Client: The target is chemotaxis protein CheW from Myxococcota: MRHDNAIGKNMVGFMVGDTHYAVDILRVREIVNPLCVVSVPHCPTYVVGVADHRGQTIPVVDMHRRFGLQPAPDSRRSKWIIADASGVDVGLAVDSVTSVFGVASSDLRAPPTLAITSAARFIAGVASHEGSLVFLVDLDAIATDEDLAAPLVAALPSGGRE

My starting minibinder is: MLEELIKKLKKLLKEKGILEYKIILDRNDDGEGFVWLESEDIGAITFSFKEPEEKAEKKMEEALEELIERVENQ

Consultant: All the structures and binding effects I describe are computed predictions, not measurements.

Client: Is the S48W/E66W variant worth synthesizing for tighter binding?

Consultant: No, it is predicted to bind worse than the template, the best design so far. Binder S48, on strand 3, rests against target L26 and hydrogen-bonds to the V28 backbone, while E66, on helix 2, forms a salt bridge with target R54. Bulky tryptophans probably preserve neither polar interaction, and no reliable placement emerges.

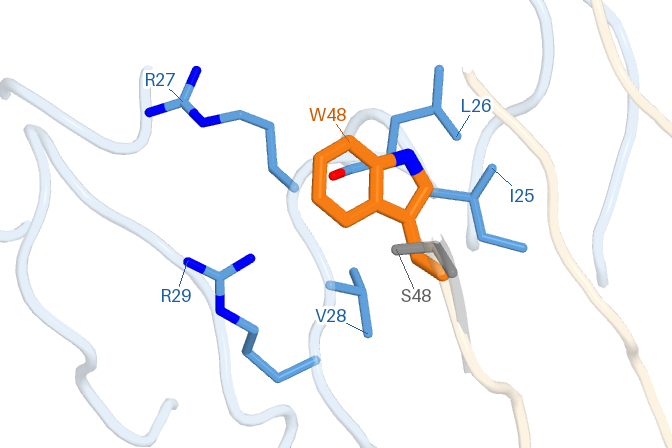
S48W laid onto the template's pose near target L26 and V28, with the old side chain gray, the new one orange and target residues blue. Throughout, dashed lines are the polar contacts of just the one model drawn; the text goes by what most predictions agree on, which may be fewer bonds.

Client: Is D30E/E32Y/F34V worse than the template?

Consultant: No, it is predicted to be equivalent, in a shifted pose. On binder strand 2, Y32 still touches target L26 and adds a hydrogen bond to D84, while position 34 trades target N10 for L26 and keeps I25. Loop position 30 remains unengaged. Contacts elsewhere come and go, perhaps balancing out.

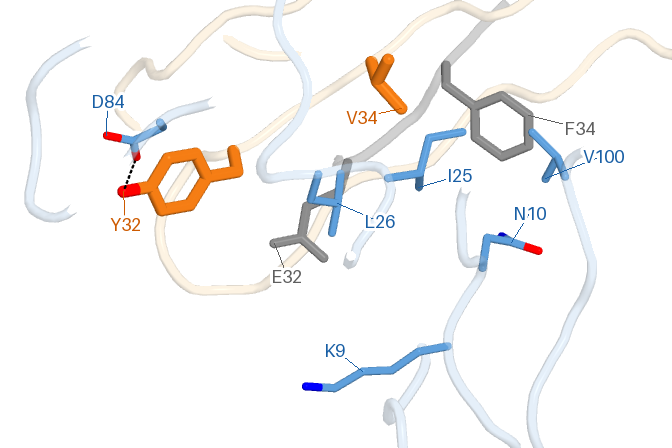
F34V and E32Y near target I25, L26 and D84.

Client: Should N28I/E40M go into affinity maturation?

Consultant: No, it seems to undermine predicted binding and yields no dependable pose. Neither binder N28, on strand 1, nor loop residue E40 steadily touches the target, so the contacts leave this unexplained.

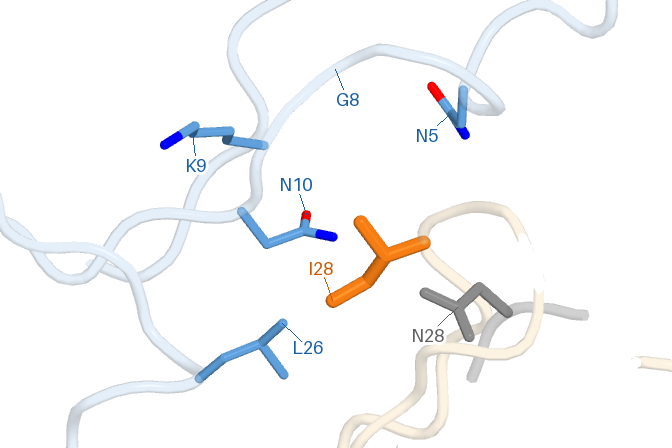
N28I near target K9 and N10.

Client: What is your verdict on D26S/E38R/E40D?

Consultant: A predicted hindrance, with uncertain docking. Binder D26, on strand 1, hydrogen-bonds to target N10, which the shorter serine may not reach. E38R also reverses a charge on strand 2 beside target T98 through V100, so the cause is unclear.

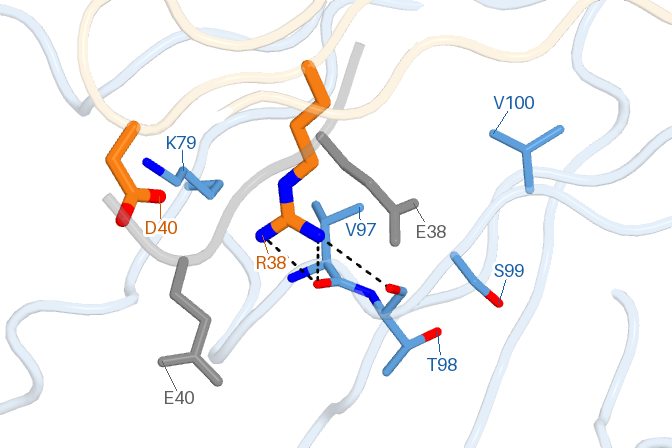
E38R and E40D near target K79 and V97 through V100.

Client: Does T46V/S48P/A56G leave affinity intact?

Consultant: No, predicted affinity drops and the pose is unresolved. Binder T46, on strand 3 against target I31, loses its hydroxyl, as does S48. Glycine might also loosen helix 2, though A56 has no steady target contact.

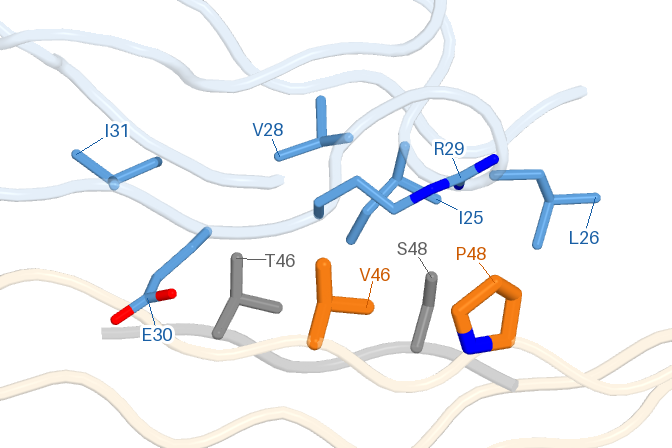
T46V and S48P near target L26, V28 and I31.

Client: Is F34G/W36S/E38N/T46H worth making?

Consultant: No, it is expected to bind worse, with no convincing pose. On binder strand 2, F34 covers target N10 and I25, and W36 spans target V12, I25, I31, S99 and V100. Removing both rings plausibly uncovers this largely hydrophobic patch, although the other substitutions may contribute.

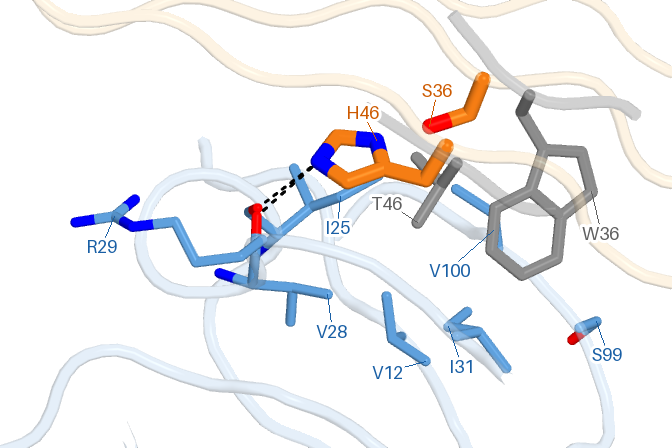
T46H and W36S near target V12, I25, I31 and V100.

Client: Does F34M/E38P/F47Y bind worse than the template?

Consultant: Yes, in the prediction, which finds no settled pose. The binder's ring over target I25 becomes a flexible chain, and F47, beside target E30, gains a hydroxyl. Proline lacks a backbone NH and may disturb strand 2.

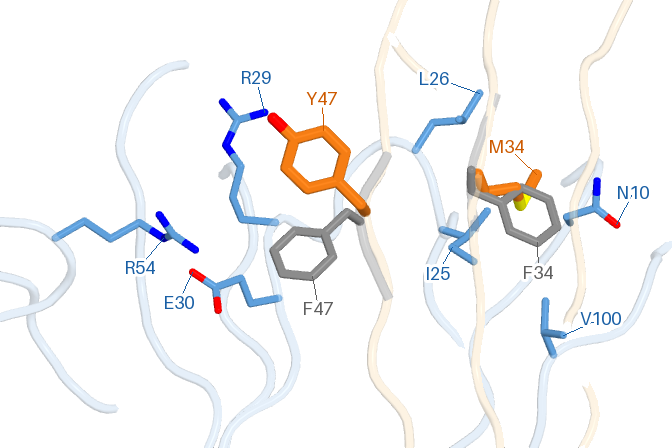
F34M and F47Y laid onto the template's pose near target I25 and E30.

Client: Would you put N28E/F49H into the maturation round?

Consultant: No, computed binding suffers and placement is doubtful. Binder N28 has no steady partner, and F49, on strand 3, only grazes target L26, so contacts offer little explanation.

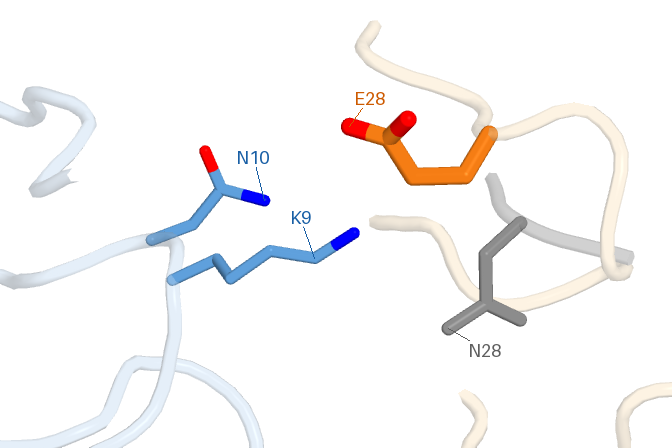
N28E beside target K9 and N10.

Client: Is A44G/S48N/R70K a help, a hindrance or neither?

Consultant: A predicted hindrance, without a trustworthy pose. Binder R70, on helix 2, forms a salt bridge with target E30 and hydrogen-bonds to the I31 backbone. Lysine keeps the charge but may miss that geometry. The strand 3 substitutions, beside target I31 and L26, could matter too.

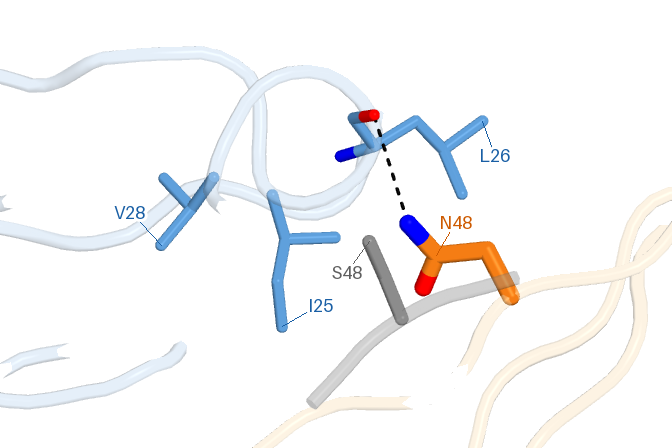
S48N near target I25, L26 and V28.

Client: Does affinity survive A44V/F47E/S48W/R70M?

Consultant: No, it is predicted to fall, with docking unresolved. Methionine cannot keep the salt bridge to target E30, and F47E puts a negative charge where the binder meets that same glutamate. Repulsion is plausible, though no substitution is isolated.

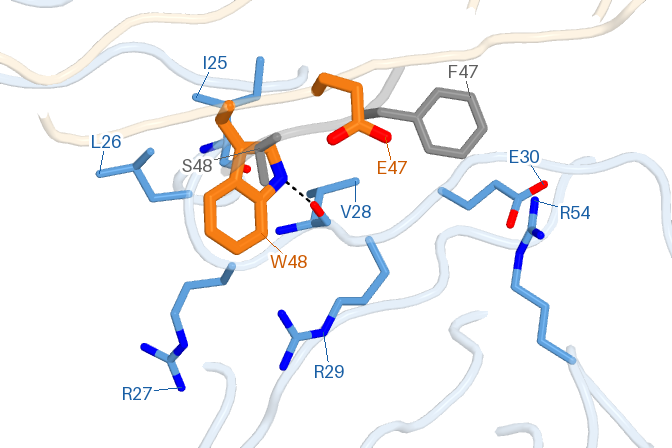
S48W and F47E near target L26 and E30.

Client: Is F47I/S48P worth synthesizing?

Consultant: Probably not; predicted binding looks unchanged. Binder position 47 leaves target E30, and P48 keeps target L26 but loses the hydrogen bond to V28. The pose shifts, pairing the backbones of binder A44 and T46 with target I31 and R29, respectively. That strand pairing may offset the losses.

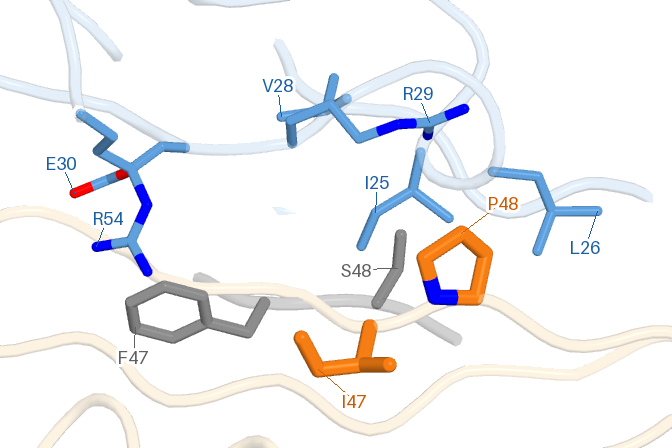
S48P and F47I near target L26, V28 and E30.

Client: Is W36H/G43I worse than the template?

Consultant: No, it is predicted to be about equivalent, though its pose is unreliable. Histidine is smaller and more polar than the tryptophan covering the target's hydrophobic patch, while isoleucine adds bulk to a binder loop that only brushes target K79. Their effects might cancel.

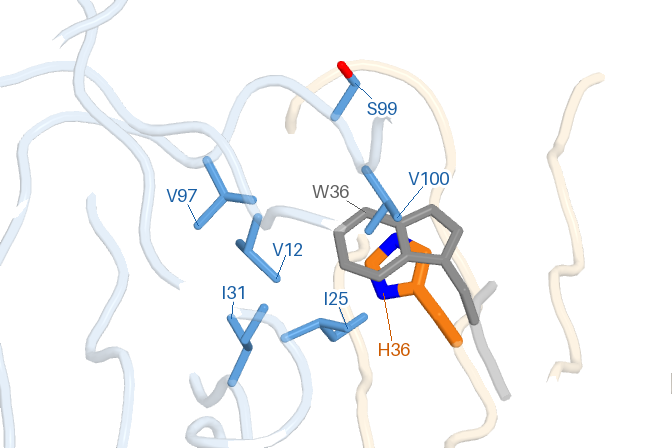
W36H near target V12, I25, I31 and V100.

Client: Should G43I/E66K go into affinity maturation?

Consultant: Yes, it greatly boosts predicted binding and becomes the template. Binder I43 now nestles against target I31, V32, N33 and K79. The pose shifts, and binder A44 and T46 pair with the target backbone at I31 and R29. Binder K66 loses the salt bridge to target R54, and the F47 contact and S48 hydrogen bond also go. Since F47I/S48P gives that pairing without a gain, I suspect the isoleucine packing, with W36 retained, but cannot exclude E66K.

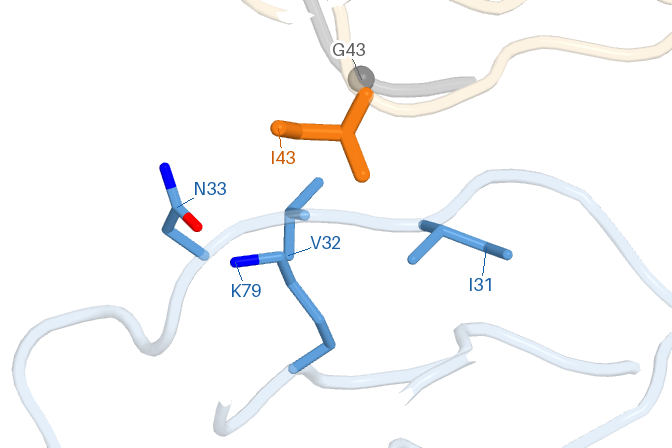
G43I, with the old binder laid onto the new pose, near target I31, V32, N33 and K79.

Client: What is your verdict on D29N/E32Y/K55E?

Consultant: A large predicted hindrance, with no credible pose. Binder E32 rests on target L26, loop residue D29 skims target I7, and K55, on helix 2, has no steady partner. Tyrosine might crowd the new pose, but the earlier E32Y variant is neutral, so that is tentative.

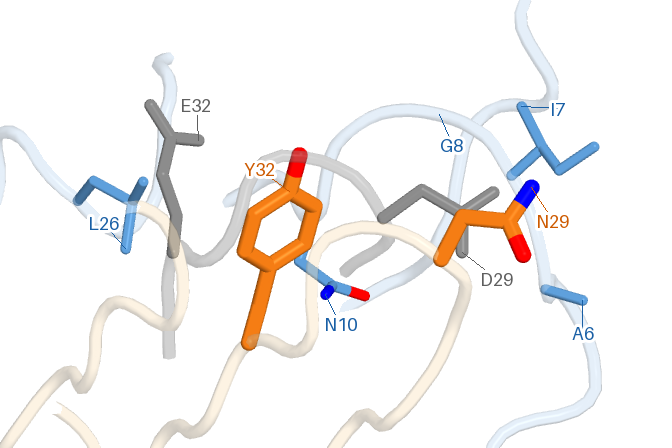
E32Y and D29N laid onto the template's pose near target I7 and L26.

Client: Does D26N/D41E/P52E leave affinity intact?

Consultant: Predicted affinity actually increases, making this the template. Binder position 26 goes from a hydrogen bond with target N10 to a light touch, and F34 leaves target L26. Loop positions 41 and 52 have no steady target contact before or after. The contacts do not explain the gain.

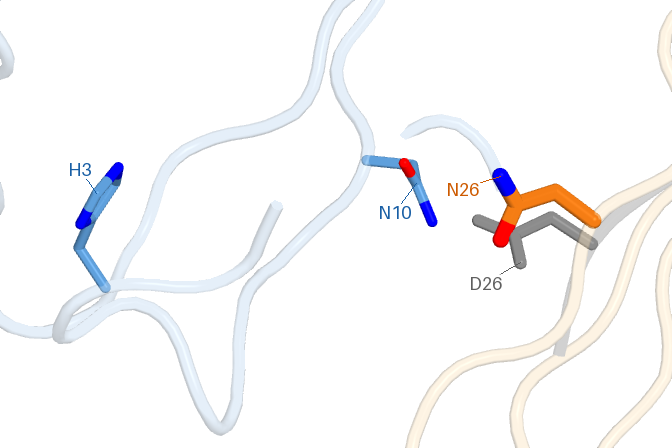
D26N near target H3 and N10.

Client: Is D29E/E51A/K55E/L64I worth making?

Consultant: Yes, likely; it is predicted to bind better and becomes the template. Binder position 29 grazes target A6 instead of R2, F34 regains target L26, and I43 releases target N33. The other substitutions, in a loop and helix 2, make no steady target contact, so the benefit may be indirect. K55E is evidently tolerable here.

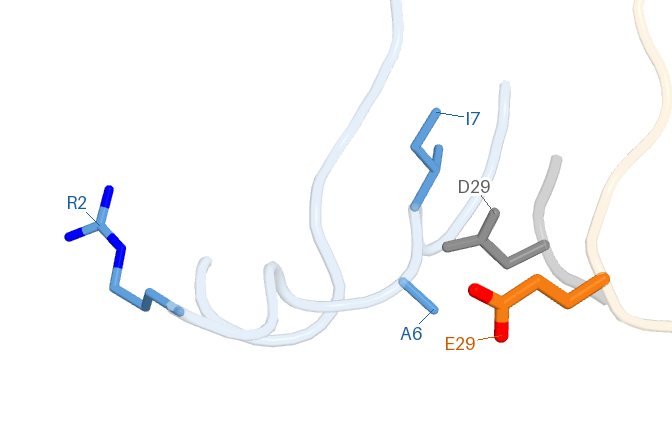
D29E near target R2, A6 and I7.

Client: Is A44I/R70L/Q74Y worse than the template?

Consultant: Yes, far worse in the prediction. Binder I44 keeps its backbone bond and packing with target I31, but L70, though still against target R54, loses the salt bridge to E30. Terminal position 74 loses a slight touch on R54. Binder I24, F34 and W36 also slip off target V100, L26 and I31, respectively. The lost charge pair or crowding at 44 could be responsible.

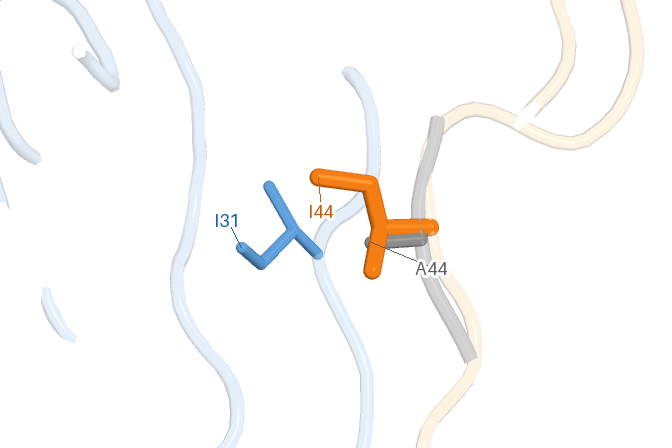
A44I beside target I31.

Client: Should E32T/E38K enter the maturation round?

Consultant: No, it severely undermines predicted binding, and the binder docks differently. Binder position 32 loses target L26, while position 38 moves from grazing target V100 to grazing L26. Removing negative charge from strand 2 may favor the other arrangement.

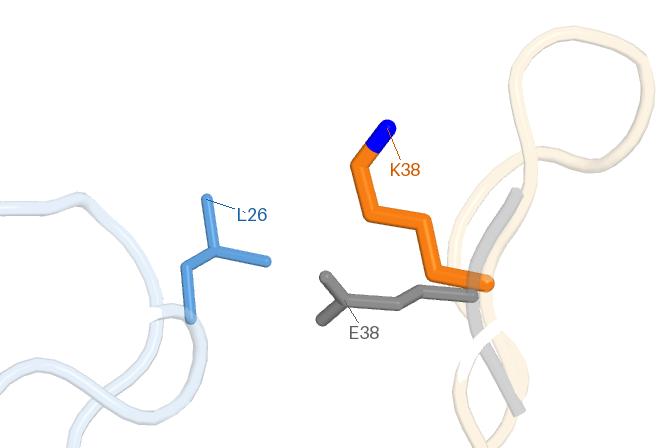
E38K, with the old binder laid onto the new pose, near target L26.

Client: Is I24L/S48L a help, a hindrance or neither?

Consultant: A large predicted hindrance. Binder L24, on strand 1, still meets target V100, L48 presses on target L26 where serine only brushes it, and I43 gains target V32. However, binder I45 leaves target E30, and T46 loses its backbone bond to target R29. The bulkier L48 may pry the paired strands apart, though I24L could contribute.

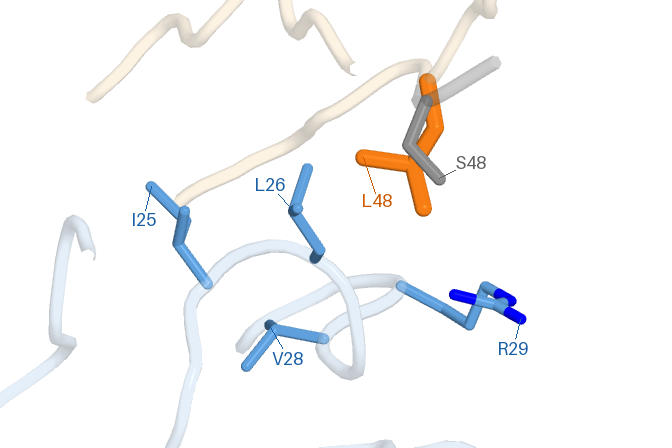
S48L near target L26, V28 and R29.

Client: Which design is best overall?

Consultant: The template carrying G43I/E66K, D26N/D41E/P52E and D29E/E51A/K55E/L64I is predicted to bind far better than the start, with a confidently modelled interface. Its sequence is: MLEELIKKLKKLLKEKGILEYKIILNRNEDGEGFVWLESEEIIAITFSFKAEEEEAEKKMEEAIEKLIERVENQ

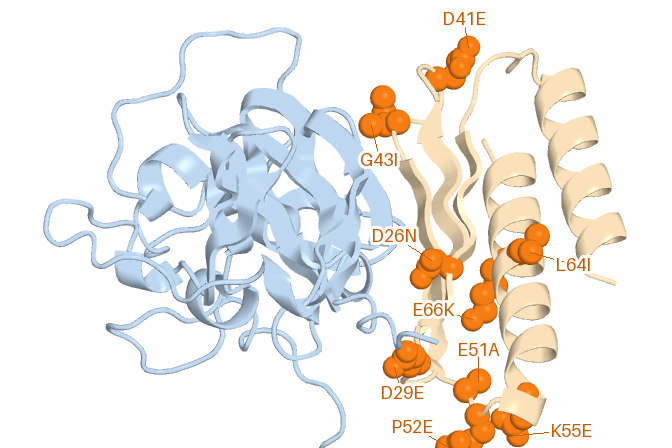
The final complex, with the target pale blue, the binder pale orange and side chains that differ from the start as orange spheres.

Client: What does this target want from a binder?

Consultant: The predictions favor hydrophobic cover from binder I24, F34 and W36 over target V12, I25, L26, I31 and V100, with a branched hydrophobic residue at 43 against target I31 and K79. They favor backbone pairing of binder A44 and T46 with target I31 and R29, and arginine at 70 for target E30, despite the like-charged R54 nearby. At the edge, binder E32 rests on target L26, and polar N26 hydrogen-bonds to target N10 in the final model. The starting salt bridge from binder E66 appears dispensable.

The predictions disfavor variants that remove both strand 2 rings, put bulk at 44 or 48, replace R70, or make position 38 positive. Those substitutions always come with others, so each warning is an inference.